Side-chain recognition between a minibinder and an Amycolatopsis DUF4166 protein

The surface that this binder covers on its target, a DUF4166 domain-containing protein from Amycolatopsis, consists of β-strands together with neighbouring loops and helical segments. The strands display tyrosines among polar and basic side chains, while the loops and helices contribute several tryptophans and a phenylalanine. The minibinder, 74 residues long, lays two helices against this surface.

Target sequence: MSVGDVTAAHPARIDRVLDAQHPYFYLSENTALINPRISTWSGMVTAAGGKLRLQVPWTVKRVRVVTQMYAVEPENVIEAYDDVIEFGYRSATGLAALLDWSRTLASPLDLPGPGDYRLRYHVRASPREAVEPGIERIPMAEALLQLWPSKLGGQEELRITGELGNFWHPGSRLKSVWNG

Starting binder sequence: GLSKVSPELTSRFFRVFFDAVARIDRAMRETDEGDVAELDRLFDEQDELQVAFFTLDRGDGSPAQVRRFIRRYQ

The predicted pose of the binder on its target:
């Protein structure tokens, strides 16, 4: 990563709405193995078997997923999101894809190449979208994945203010289990 | 939510779910990273657990359904 590339790159942007009847989606490569175990199973992200599973609020039916690739770490956690975590991600091929809960290809994700990345996963429940008069508004979440090249590192909780983050992360996990 | 289920049974439902999540997570951490088939199997098992759990929680599951979940995953 060069000193001259601090937040200057304009990443290729994915913007897709995925079905979230089951409250997660995937980032996966067409390879047998993606290998860092840097997230927790009580957390919003799980990594195994060449896949990341990213949790969304269980109160929604759809998730809008936006991805942003940067040359260097973006300066600030975006205040509009309820829950934000960071974690490392090793790409074996650079040829990743977003998949819906059924593991159906939703979109190819352009990475600069194989290598190690830092991902900042932001998620919030958003207001129900009014599409047509008389049409029931469908609960939706908004997810933002920011990626930049970086040495692999551990999971870091940057903001845990929503129900999703409190459910999956240690500070609220036992209370969520007991309170239903 | 589980409006038809007692607070006590609801607490057991959540405890069983999180205990099962933790068991599968531990199994994944203990599996050799080159054993892709086993890692995929464990990943799928956790997906099935989540589907079963959220189907009941989102679908306002009955006490009988919740007890069945508990028996299966406890």

All structures and binding outcomes described here are computed predictions, and none comes from an assay. Each variant is made from, and compared with, the best design so far, called the working design.

(1) Versus the starting design, p.Asp25Ser is predicted to bind about equally well. Aspartate at this position in the first helix rests against target Trp41, and serine does the same, which suggests that the contact does not depend on a negative charge. The binder keeps Asp25.

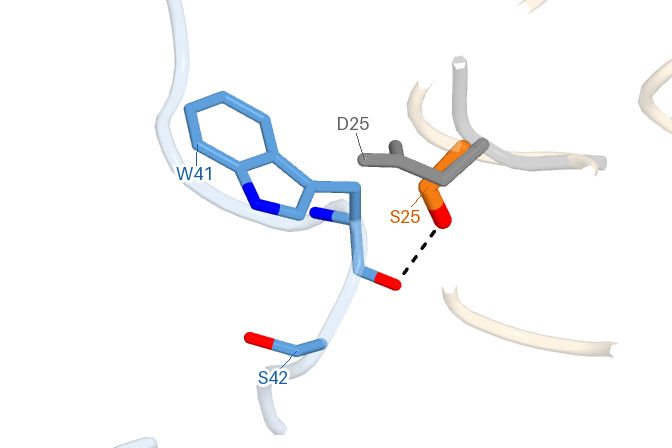
The p.Asp25Ser mutation beside target Trp41 and Ser42, with the old side chain in gray, the new one in orange and target residues in blue. Throughout, dashed lines are the polar contacts of just the one model drawn; the text counts only contacts that most of the models share.

(2) In the presence of p.Phe17Val, predicted binding is greatly diminished. Binder Phe17, in the first helix, lies against the target's aromatic pair Phe167 and Trp168. The valine variant cannot be placed reliably on the target, so its contacts are unknown, but a short, branched side chain probably cannot reach what the ring covers. Phenylalanine stays.

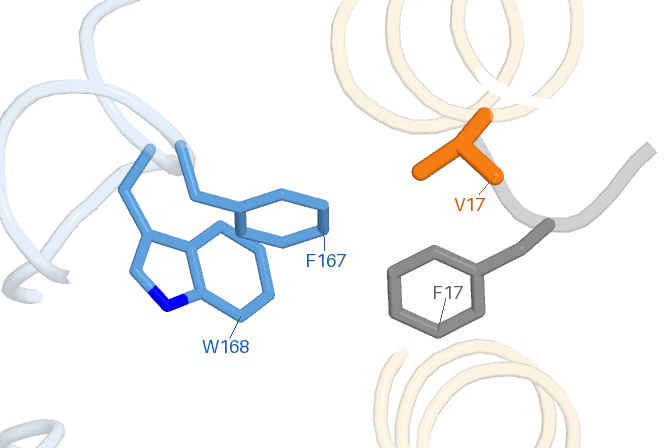
The p.Phe17Val mutation with target Phe167 and Trp168.

(3) Under p.Phe17Asn, modelled binding is far worse. Asparagine only grazes target Trp168 and loses Phe167. The binder shifts, forming some new contacts while its Phe18 also parts from target Phe167. A small polar amide seems a poor substitute for a broad nonpolar face, and the mutation is dropped.

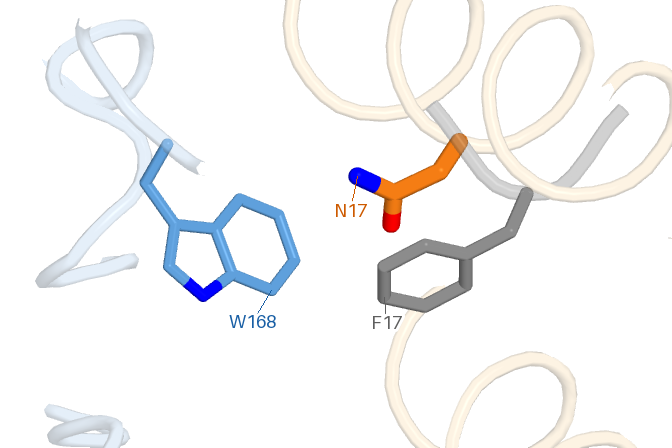
The p.Phe17Asn mutation near target Trp168, with the old binder laid onto the new pose.

(4) The predicted effect of p.Phe14Leu, judged against the working design, is an improvement. Phenylalanine at this first-helix position packs against target Phe167, which leucine hardly reaches. Farther along, binder Thr31 gains a backbone hydrogen bond to target Arg37. The smaller residue may let the helix settle more favorably, although the local contacts do not explain the gain. Leu14 enters the working design.

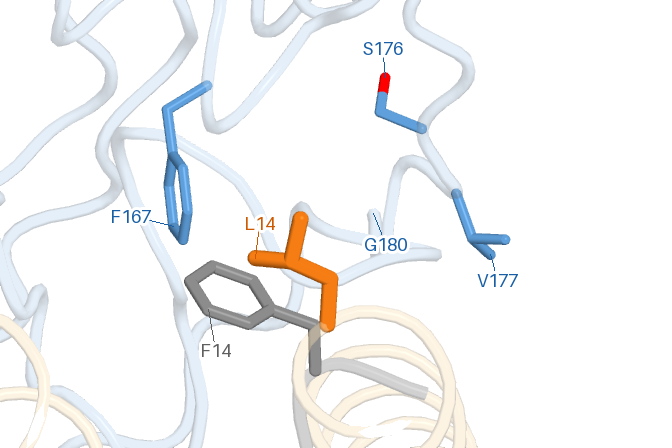
The p.Phe14Leu mutation with target Phe167, Ser176, Val177 and Gly180.

(5) The p.Phe54Tyr variant, set against the working design, is computed to be a roughly equivalent binder. In the second helix, Phe54 meets target Pro23, Trp58 and Phe167, and tyrosine preserves the first two contacts. Its hydroxyl finds no evident partner, and the binder retains Phe54.

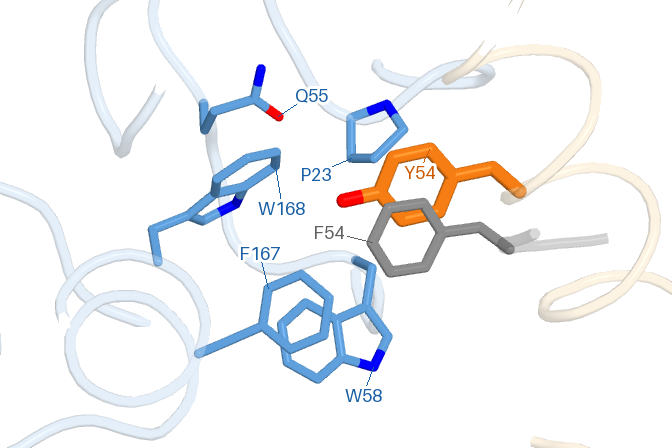
The p.Phe54Tyr mutation among target Pro23, Gln55, Trp58, Phe167 and Trp168.

(6) Versus the working design, p.Asp47Glu is predicted to bind better. Aspartate in the second helix already touches target Tyr24, hydrogen-bonds to Tyr26 and forms salt bridges with Arg53 and Arg103. Glutamate preserves all of these and adds a hydrogen bond to Tyr24, plausibly because its extra methylene brings the carboxylate within reach of both tyrosines. Nearby, binder Phe43 gains contact with target Leu52 and a backbone hydrogen bond to target Arg53. Glu47 is carried forward.

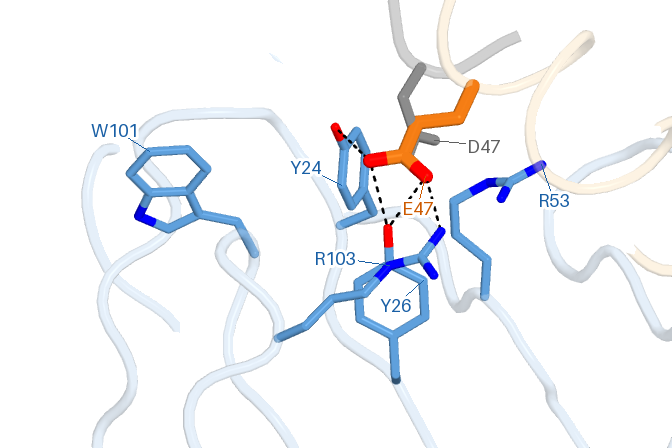
The p.Asp47Glu mutation with target Tyr24, Tyr26, Arg53, Trp101 and Arg103.

(7) In the presence of p.Gln50Met, modelled binding appears diminished. Binder Gln50, one helical turn beyond Glu47, hydrogen-bonds to target Gln55 and lies against Trp168. Methionine packs against target Tyr24, Arg53 and Trp168 but gives up the hydrogen bond, and binder Glu47 loses its hold on Tyr24. The extra packing apparently fails to repay the damage to this polar network, so Gln50 remains.

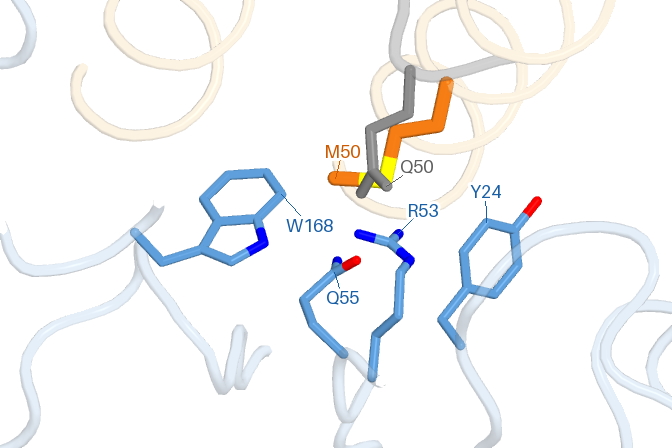
The p.Gln50Met mutation with target Tyr24, Arg53, Gln55 and Trp168.

(8) Under p.Ala22Arg, predicted binding is essentially unaffected. Neither side chain makes a persistent target contact from this first-helix position. The salt bridge between binder Glu47 and target Arg53 disappears without evident cost. The working design is unchanged.

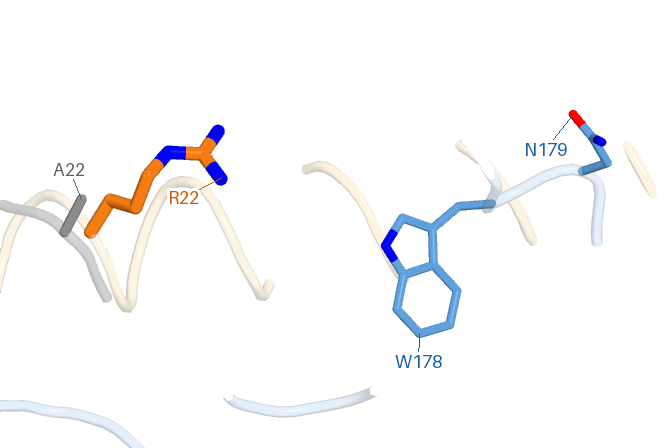
The p.Ala22Arg mutation with target Trp178 and Asn179.

(9) The computed effect of p.Phe43Val on binding is a large reduction. From the second helix, Phe43 spreads across the target's strands, touching Tyr26, Thr46, Ala48, Lys51, Leu52 and Arg53. Lysine and arginine, though charged at their tips, have hydrocarbon stems that can support a ring. Valine reaches only target Ala48 and Arg103, and the loss of so much packing is the likely cause. The mutation is discarded.

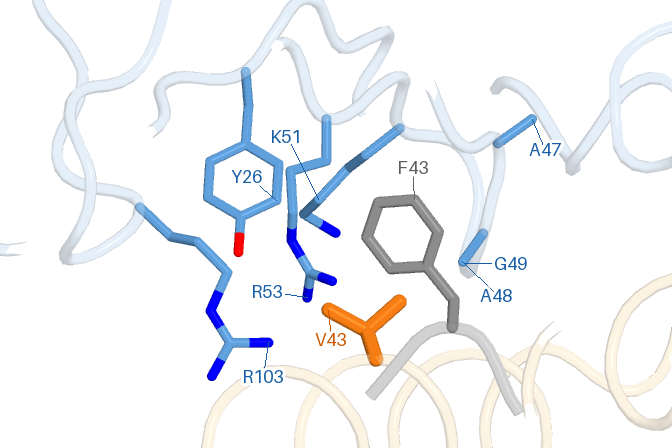
The p.Phe43Val mutation with target residues including Tyr26, Ala48, Lys51, Arg53 and Arg103.

(10) The p.Phe54Leu variant is expected to bind about as well as the working design. Leucine holds target Pro23 and Trp58 but gives up the ring's contacts with Phe167 and Trp168, while binder Phe53 picks up Trp58. Taken with the tyrosine variant, this suggests that covering Pro23 and Trp58 is enough at this position. Phe54 is kept.

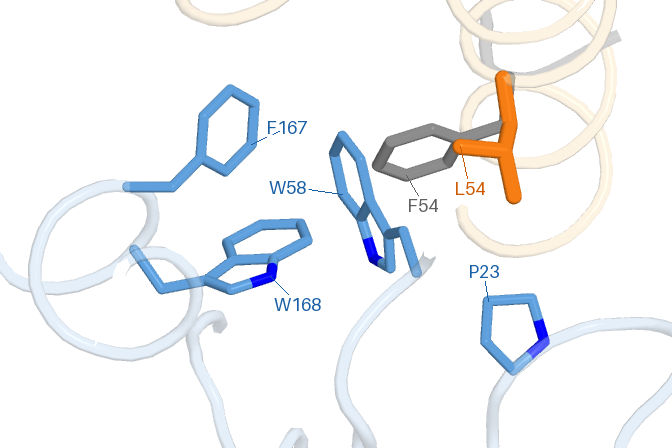
The p.Phe54Leu mutation with target Pro23, Trp58, Phe167 and Trp168.

(11) Versus the working design, p.Arg26Ser binds about equally well in the prediction. Neither arginine nor serine steadily engages the target from this first-helix site, which fits the indifference to both size and charge. The binder keeps Arg26.

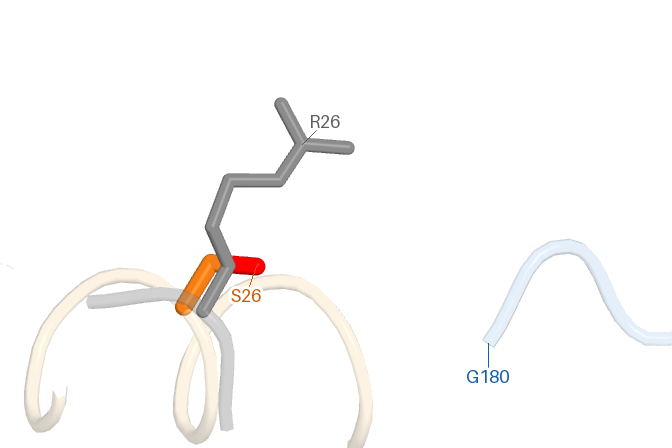
The p.Arg26Ser mutation with target Gly180.

(12) In the presence of p.Phe43Trp, computed binding is diminished. Tryptophan covers the same target residues as phenylalanine, but the backbone hydrogen bond to target Arg53 is lost. So are the hydrogen bonds from binder Gln46 to target Thr46 and from binder Glu47 to target Tyr24. The larger ring may disturb the surrounding polar contacts, though it costs less than valine does. Phe43 stays.

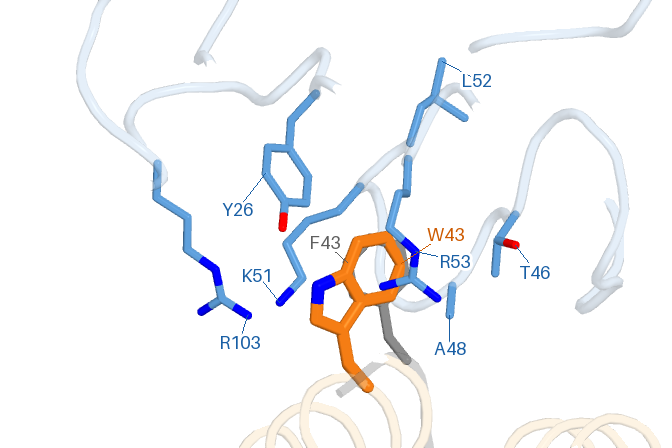
The p.Phe43Trp mutation with target Tyr26, Thr46, Ala48, Lys51, Leu52, Arg53 and Arg103.

(13) Under p.Asp57Leu, predicted binding is better. Aspartate, late in the second helix, only brushes target Trp58, whereas leucine packs against it, and a nonpolar side chain probably suits the indole better than a carboxylate does. The neighbouring binder Arg58 gains hydrogen bonds to the backbone of target Ala20 and Val60. These gains appear to outweigh the loss of a hydrogen bond from binder Asp25 to the backbone of target Trp41 and of the salt bridge from binder Glu47 to target Arg53. Leu57 joins the working design.

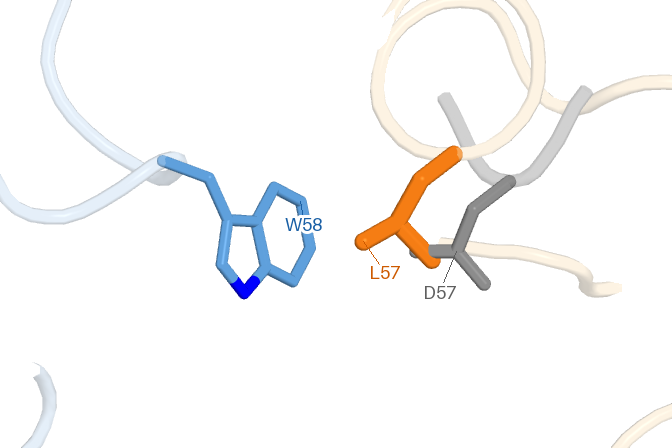
The p.Asp57Leu mutation beside target Trp58.

(14) The modelled effect of p.Phe17Glu on binding is a large reduction. Glutamate makes no lasting contact where phenylalanine engages target Phe167 and Trp168. Binder Phe13 and Leu14 take up some packing on this patch, but Phe18 loses target Phe167 and Asp25 loses target Ser42. As with valine and asparagine, the missing ring is the likely explanation, and the mutation is not kept.

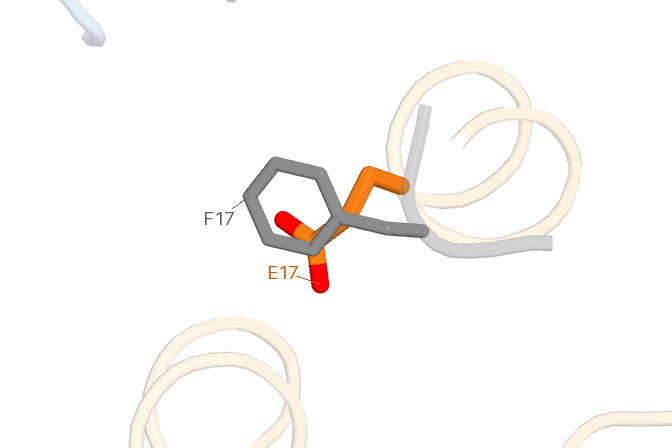
The p.Phe17Glu mutation, with the old binder laid onto the new pose and no target residue close enough to be drawn.

(15) The p.Arg29Glu variant, set against the working design, is predicted to be a roughly equivalent binder. Arginine in the first helix skims target Thr40, and glutamate is just as loosely associated with Thr40 and Arg37. No salt bridge to target Arg37 results, so the position is probably too peripheral for charge reversal to matter. The binder retains Arg29.

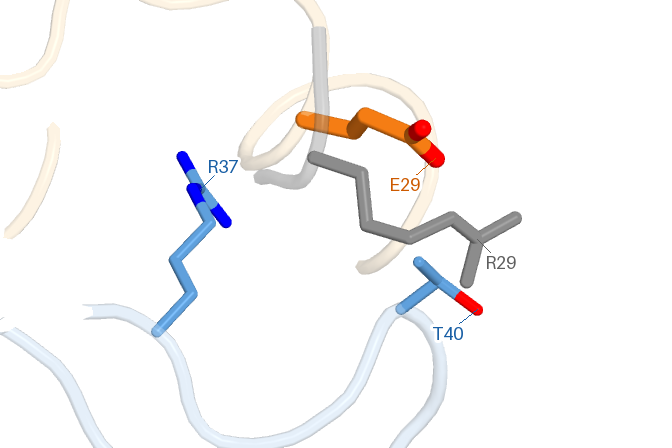
The p.Arg29Glu mutation with target Arg37 and Thr40.

The best design of the series is p.Phe14Leu/p.Asp47Glu/p.Asp57Leu. It is predicted to bind far better than the starting design, and its interface is modelled with confidence.

Final binder sequence: GLSKVSPELTSRFLRVFFDAVARIDRAMRETDEGDVAELDRLFDEQEELQVAFFTLLRGDGSPAQVRRFIRRYQ

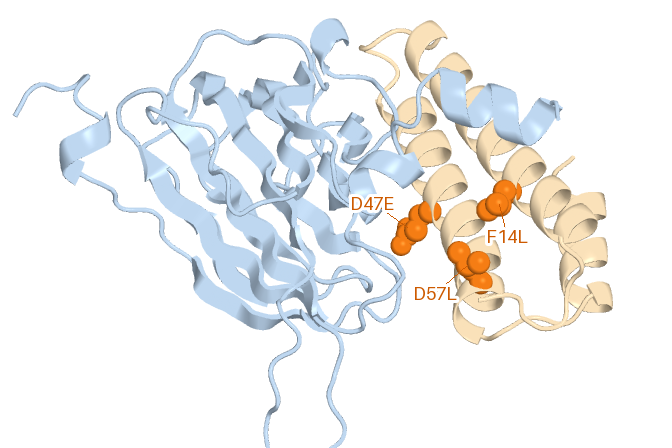
The whole final complex, with the target in pale blue, the binder in pale orange and the side chains that differ from the start as orange spheres.

Against this target, the predictions favor a binder anchored by two phenylalanines: Phe17 against target Phe167 and Trp168, and Phe43 across the strands. They also favor a polar network in the second helix, with glutamate at binder position 47 reaching target Tyr24, Tyr26 and Arg103, and glutamine at 50 bonding to target Gln55. Leucine is preferred to aspartate at binder position 57, beside target Trp58, and to phenylalanine at 14, for less clear reasons.

Binder position 54 accepts phenylalanine, tyrosine or leucine, and the mutations tried at 22, 25, 26 and 29 make little predicted difference. The changes that the predictions advise against are a small, polar or charged replacement for the ring at 17, either a smaller or a bulkier side chain at 43, and the exchange of hydrogen bonding for nonpolar packing at 50.